Biochemist: Which surface does this minibinder cover on the target, an archaeal DUF5611 domain-containing protein?

Target: MRNYEVKRGHGKTLEKGGLRKRLAEVFDGVSDKGDWHVASYGALQQVTVRMVSKTEIELDSQLDTTASLEVATDTHKRFNKFLEIVTGFTAKQRNTRAKAKAKAEAKAAAAQENGD

Starting binder: GIEIVKILTLFSPDEEEEYIEIEPEGDTIHVKIRVFDTEGLKSLLIILLRKALKLLRAKKAKRMIIIISALDPEDMFEALQILQKALEEVLEEE

A model of the two together, with the target as the first chain:
Amino acid sequence: MRNYEVKRGHGKTLEKGGLRKRLAEVFDGVSDKGDWHVASYGALQQVTVRMVSKTEIELDSQLDTTASLEVATDTHKRFNKFLEIVTGFTAKQRNTRAKAKAKAEAKAAAAQENGD
Amino acid sequence: GIEIVKILTLFSPDEEEEYIEIEPEGDTIHVKIRVFDTEGLKSLLIILLRKALKLLRAKKAKRMIIIISALDPEDMFEALQILQKALEEVLEEE
């Protein structure tokens, strides 16, 4: 389970079924379970995603290690495409921004431990 | 036995391309992986290394060179740990 930041102004494209539509455009077998949208593709037996807010999605997935390299590589590329479409950020941008956020949170947590 | 060499590199700031490939060259199997995110990297490495080891055995090669790229030193250390675990798992399957 992981949260992904959505670029400011991009979240409106995901509202009112927008996220589900994009999942269906990129992956297979889209269904719903409450607020969650469920799909599959290649080596991803299950991808589950929901909109947390206009600036955040929550996603769970797991790569099937019994897949061929060709299928897994294609799956990885398609997963990155999906995330770029829905978040507005490339894989490089997502990783860079997530690390900057984690570093800031660790610094804030350390400051709380030392001072209250 | 086989010789396994691990080479860790950093992305240059201008690199935008990911790649995953196996390149046999004489007595050596080159395994190259460059992904921006370490999430799911272990699973991807298991798949990659299984194919590379199968190819190494089929060609009776003596060496595997694994080149893994990371964005920064922190990712490099994480990627190395993930690689060691994935390799351990794959070699235990033999």

Structural biologist: Mainly a helical face, from target Leu69 to Lys99, plus the loop around Leu63 and Arg2 near the N-terminus. All structures and binding outcomes here are computed, not measured.

Biochemist: The first candidate is S43N. Binder Ser43, in the first helix, rests against target Leu63. True or false: binding changes very little.

Structural biologist: True, as predicted. Asparagine hydrogen-bonds to the Leu63 backbone and reaches target Thr65, without evident benefit. Serine stays.

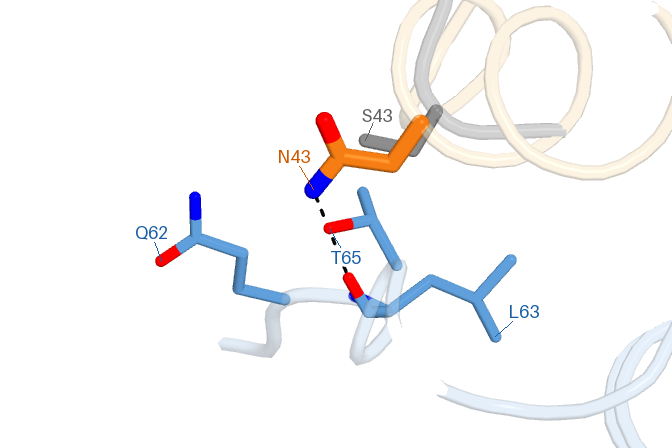
S43N beside target Gln62, Leu63 and Thr65, with the old side chain gray, the new orange and target residues blue. Dashes in these pictures mark polar contacts in a single prediction; the description keeps to bonds found in a majority of the models.

Biochemist: Leu48, on that helix, contacts target Leu69. Is L48R worth synthesizing for tighter binding?

Structural biologist: No, predicted binding is far worse. No reliable pose emerges, so I can only infer that a long, charged side chain suits this hydrophobic contact poorly.

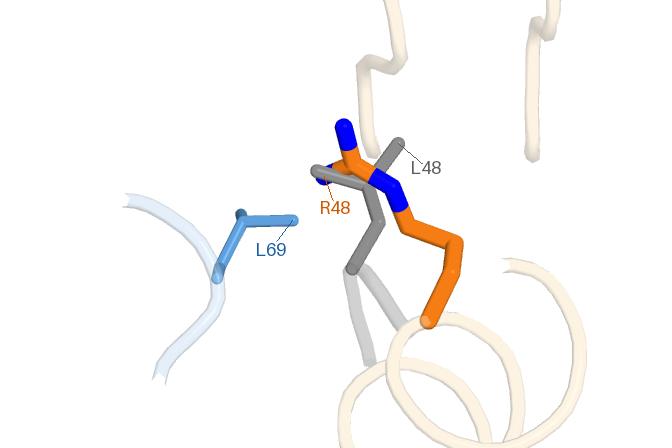
L48R with target Leu69.

Biochemist: Does S43E, replacing the serine against target Leu63, weaken or strengthen the grip?

Structural biologist: Neither, in the model. Glutamate lies against target Leu63 and Thr65, suggesting room for longer polar residues.

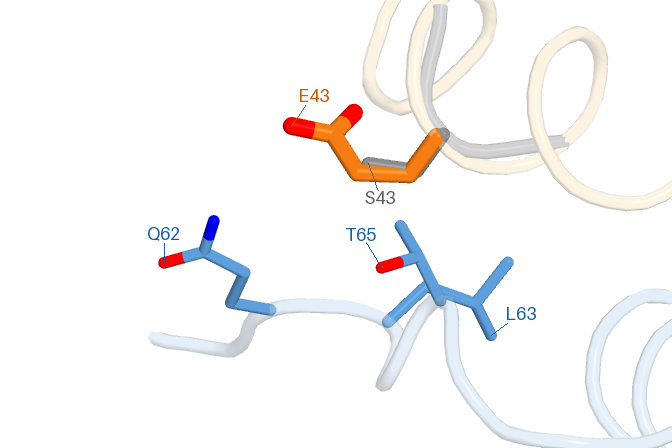
S43E with target Gln62, Leu63 and Thr65.

Biochemist: Binder loop residue Glu18 hydrogen-bonds to target His76 and Asn80. Does E18R hurt or help?

Structural biologist: It hurts predicted binding greatly. The complex has no dependable pose, but reversing the charge and removing a hydrogen-bond acceptor is a plausible cause.

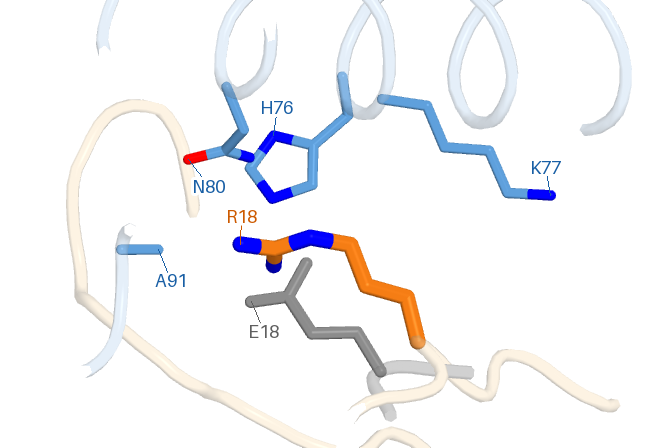
E18R with target His76, Lys77, Asn80 and Ala91.

Biochemist: True or false: E18L, at that same hydrogen-bonding position, makes little difference.

Structural biologist: False; predicted binding deteriorates sharply. Leucine touches target His76 and Lys77 but cannot form those bonds, and binder Glu15 and Glu16 lose their links to target Lys92. The carboxylate probably anchors this loop.

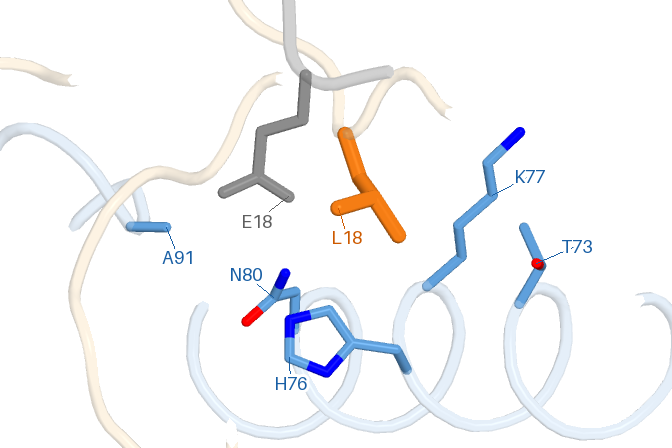
E18L with target Thr73, His76, Lys77, Asn80 and Ala91.

Biochemist: Leu71, in a binder loop, grazes target Asn95 and Thr96. Is L71W worth making?

Structural biologist: Probably not; predicted binding looks unchanged. Tryptophan lies against target Lys92 and Lys99, and other contacts shift, but the larger ring brings no net gain.

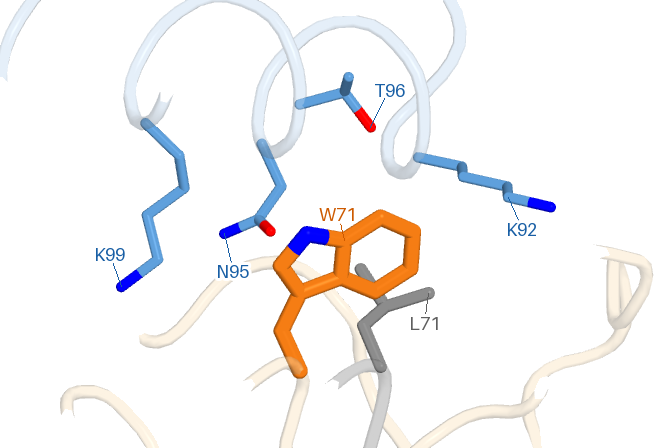
L71W with target Lys92, Asn95, Thr96 and Lys99.

Biochemist: Binder loop residue Asp37 forms a salt bridge with target Arg2. Does D37N loosen or tighten the grip?

Structural biologist: The modelled grip is essentially unchanged. Asparagine contacts target Asn95 while binder Glu39 takes over the bridge to Arg2, which may compensate.

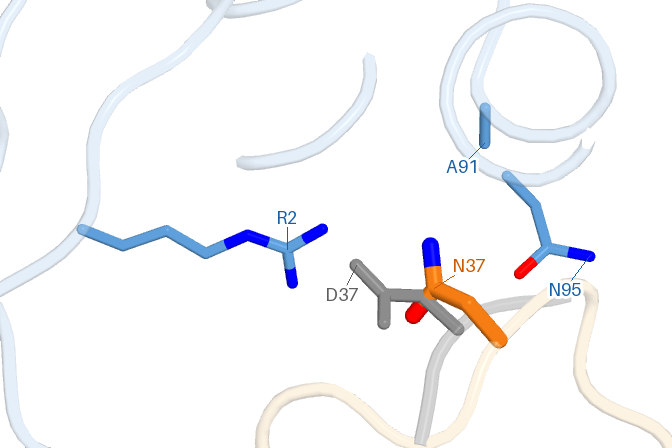
D37N with target Arg2, Ala91 and Asn95.

Biochemist: And does D37Y, replacing that same bridging aspartate, hurt or help?

Structural biologist: It hurts badly in the prediction. Tyrosine hydrogen-bonds to target Asn80 and touches Ala91 and Asn95, while binder Glu16 loses its salt bridge. Since asparagine is tolerated, bulk is a likelier culprit than lost charge.

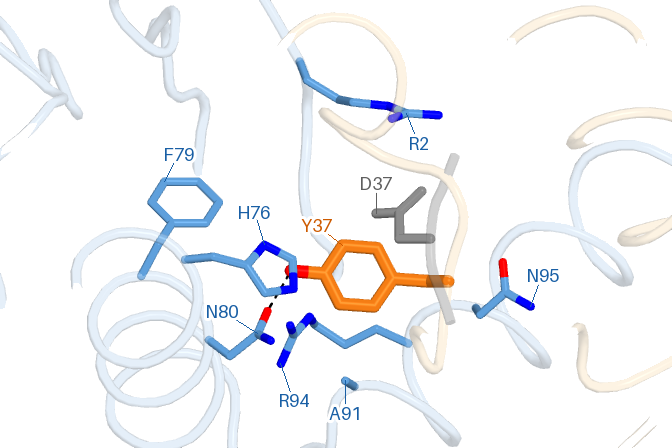
D37Y with target Arg2, Asn80, Ala91, Asn95 and neighbors.

Biochemist: Glu16, in a binder loop, pairs with target Lys92. True or false: E16I changes binding very little.

Structural biologist: False; predicted binding worsens. Isoleucine hardly reaches Lys92. The salt bridge goes, though one substitution cannot establish that as the cause.

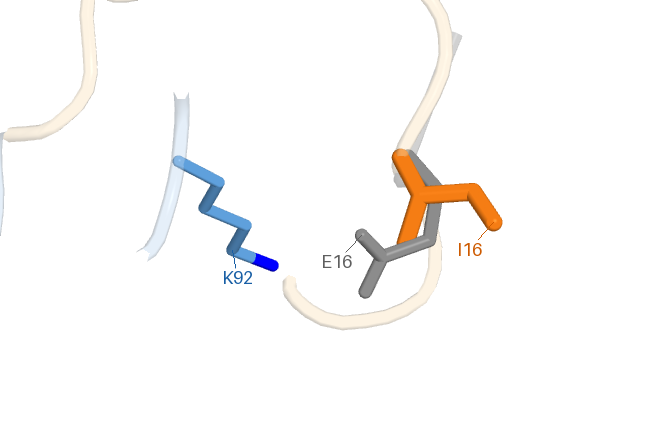
E16I with target Lys92.

Biochemist: Is L48Y worth synthesizing, given that leucine's contact with target Leu69?

Structural biologist: No, it is expected to bind far worse. Tyrosine keeps that contact and hydrogen-bonds to target Thr73, but binder Lys51 leaves Leu69 and Val35 leaves target His76. As with arginine, something larger and more polar seems to fit poorly.

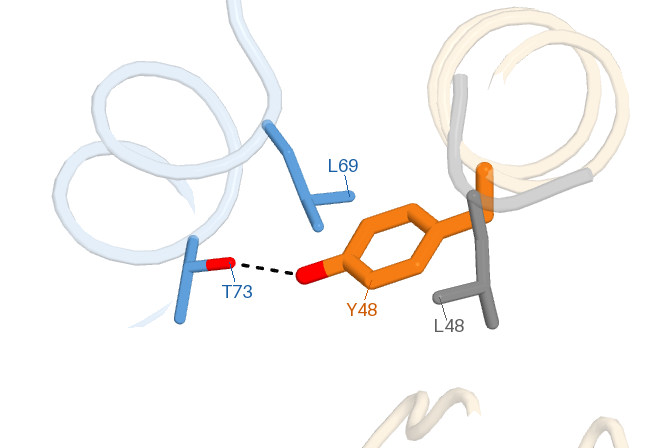
L48Y with target Leu69 and Thr73.

Biochemist: Binder loop residue Glu39 leans on target Arg2. Does E39Y weaken or strengthen the grip?

Structural biologist: It strengthens the predicted grip and becomes the best design so far. Tyrosine sits against target Met1, Arg2 and Phe79, and hydrogen-bonds to Asp60 and the backbones of Met1 and Ser61. The ring probably fills space while its hydroxyl finds polar partners.

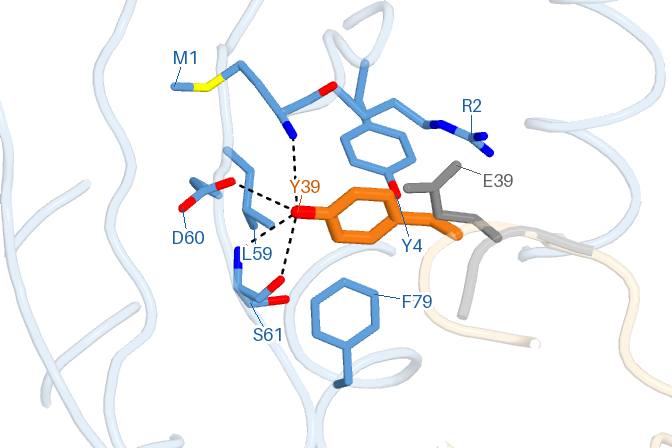
E39Y with target Met1, Arg2, Asp60, Ser61, Phe79 and neighbors.

Biochemist: With Tyr39 carried forward, binder Ser43 still touches target Leu63. Does S43E hurt or help now?

Structural biologist: Neither, by prediction. Glutamate again meets target Leu63 and Thr65 to no advantage.

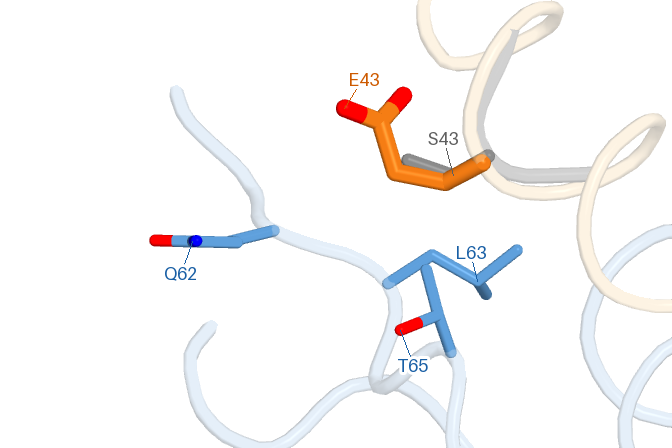
S43E with target Gln62, Leu63 and Thr65.

Biochemist: True or false: E16Y, replacing the glutamate paired with target Lys92, matters little.

Structural biologist: True, in the model. Tyrosine only brushes Lys92, so the bridge looks dispensable here. The contacts don't explain why isoleucine fared worse, albeit before Tyr39 was present.

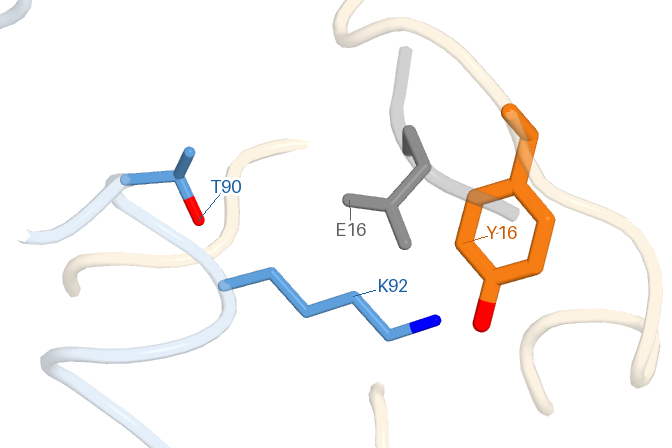
E16Y with target Thr90 and Lys92.

Biochemist: Lys51, in the binder's first helix, touches target Leu69 and forms a salt bridge with Glu70. Is K51W worth making?

Structural biologist: No, predicted binding is worse. Tryptophan contacts target Ser68 and Leu69, but the bridge disappears and binder Ile47 loses Leu69. Lost charge or added bulk could be responsible.

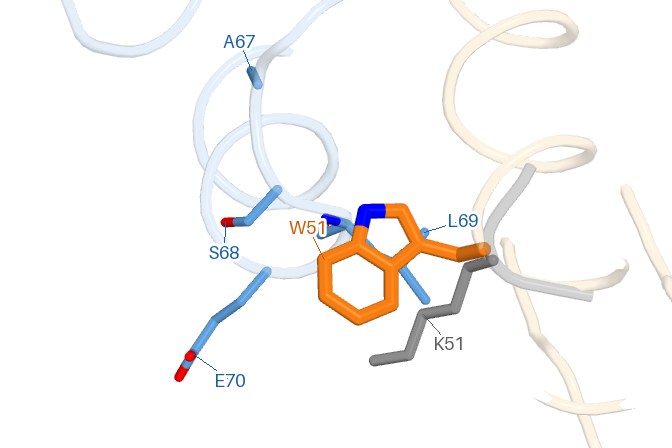
K51W with target Ala67, Ser68, Leu69 and Glu70.

Biochemist: Does E18K, replacing the partner of target His76 and Asn80, weaken or strengthen the grip?

Structural biologist: It greatly weakens the modelled grip. Lysine finds no stable contact, and binder Val35 slips off His76. With arginine and leucine also faring poorly, glutamate's hydrogen bonds seem important.

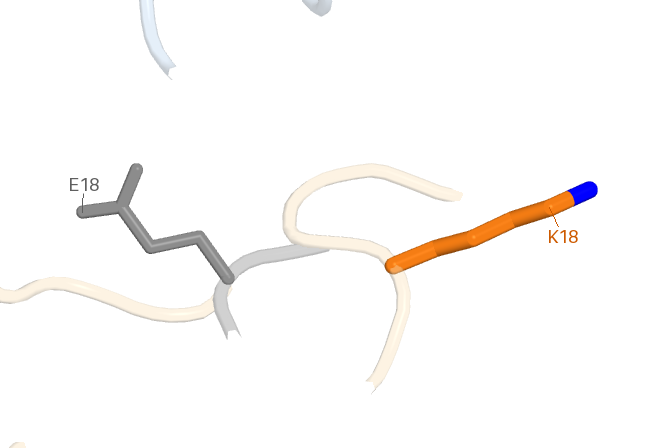
E18K, with the old binder laid onto the new pose and no target residue close enough to draw.

Biochemist: Does K51R, at the lysine touching target Leu69 and Glu70, hurt or help?

Structural biologist: Neither, by prediction. Arginine preserves both the packing and the salt bridge, suggesting that either long, positive side chain serves. Lysine stays.

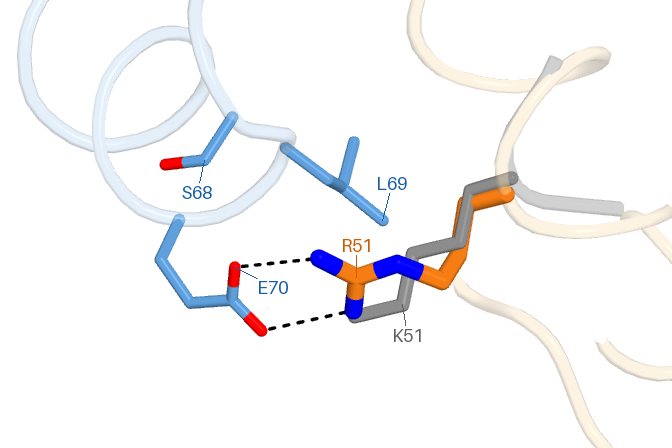
K51R with target Ser68, Leu69 and Glu70.

Biochemist: Binder loop residue Gly40 has no lasting target contact. True or false: G40F changes binding very little.

Structural biologist: False; predicted binding improves, making this the best design so far. Phenylalanine nestles among target Leu44, Ser61, Gln62, Leu63 and Phe79, probably filling a largely hydrophobic hollow that glycine leaves empty. Binder Tyr39 also gains target Leu59, and Asp37 bridges to target Arg94.

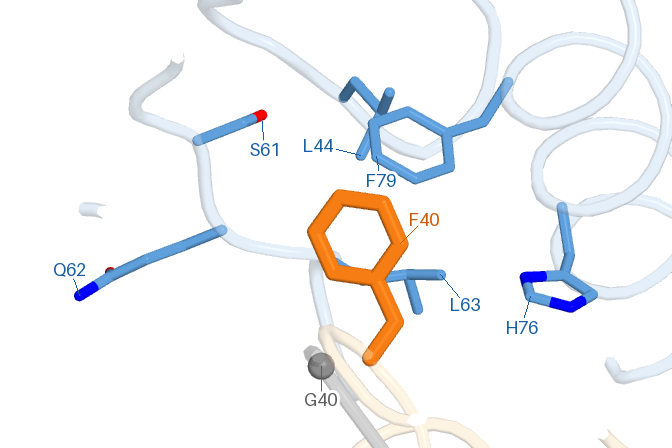
G40F with target Leu44, Ser61, Gln62, Leu63, His76 and Phe79.

Biochemist: Keeping Phe40, is I22V worth synthesizing? Ile22, in the binder's second strand, contacts target Leu69.

Structural biologist: Probably not; computed binding is about the same. The shorter valine scarcely reaches Leu69, so this contact seems to contribute little.

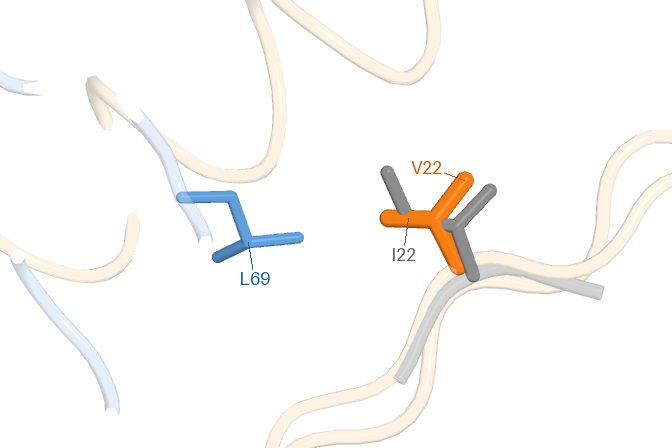
I22V with target Leu69.

Biochemist: Thr9, in the binder's first strand, makes no consistent target contact. Does T9V weaken or strengthen the grip?

Structural biologist: Neither, in the prediction. Valine also stays clear of the target, and minor contacts gained elsewhere make no evident difference.

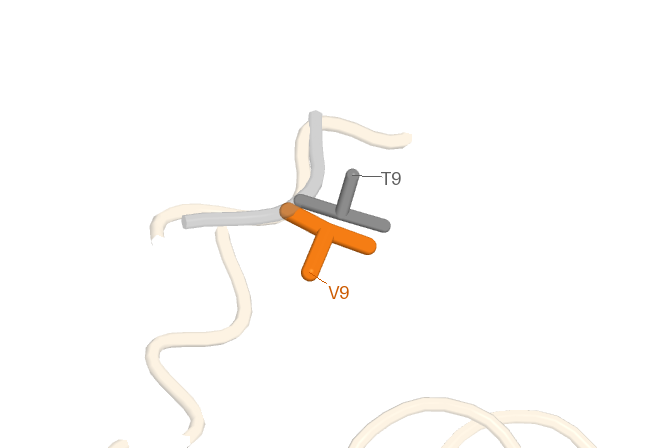
T9V, with no target residue close enough to draw.

Biochemist: Which design is best overall?

Structural biologist: The one carrying E39Y and G40F. It is predicted to bind better than the start, with a confidently modelled interface.

Final binder: GIEIVKILTLFSPDEEEEYIEIEPEGDTIHVKIRVFDTYFLKSLLIILLRKALKLLRAKKAKRMIIIISALDPEDMFEALQILQKALEEVLEEE

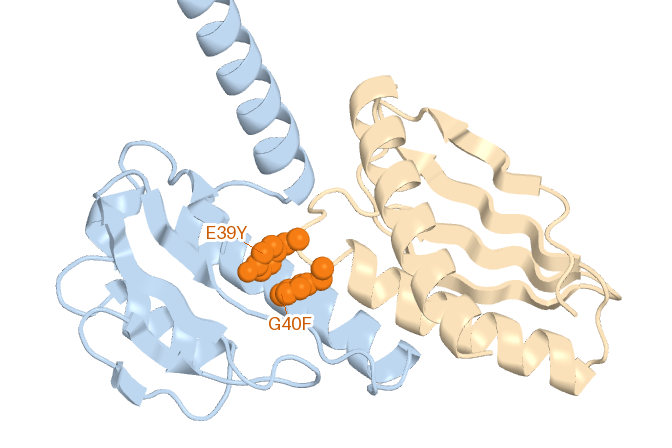
The final complex, with the target pale blue, the binder pale orange and the substituted side chains as orange spheres.

Biochemist: So what does this target want from a binder?

Structural biologist: The predictions favor aromatics at binder positions 39 and 40: a tyrosine that can hydrogen-bond around target Asp60, and a phenylalanine against target Leu63 and Phe79. They favor keeping Glu18 for target His76 and Asn80, Leu48 for target Leu69, and lysine or arginine at 51 for target Glu70. Binder Phe36, Leu44 and Ile47 add hydrophobic packing, and Asp72 and Asp75 pair with target Lys99, though none of these is varied.

Binder positions 9, 22, 43 and 71 tolerate the substitutions tried, without predicted gain. Avoid positive residues or leucine at 18, arginine or tyrosine at 48, tryptophan at 51, isoleucine at 16, and tyrosine at 37, where small polar residues suit. Large rings are favored where they appear to fill vacant space, and tend to be costly where they disturb existing contacts.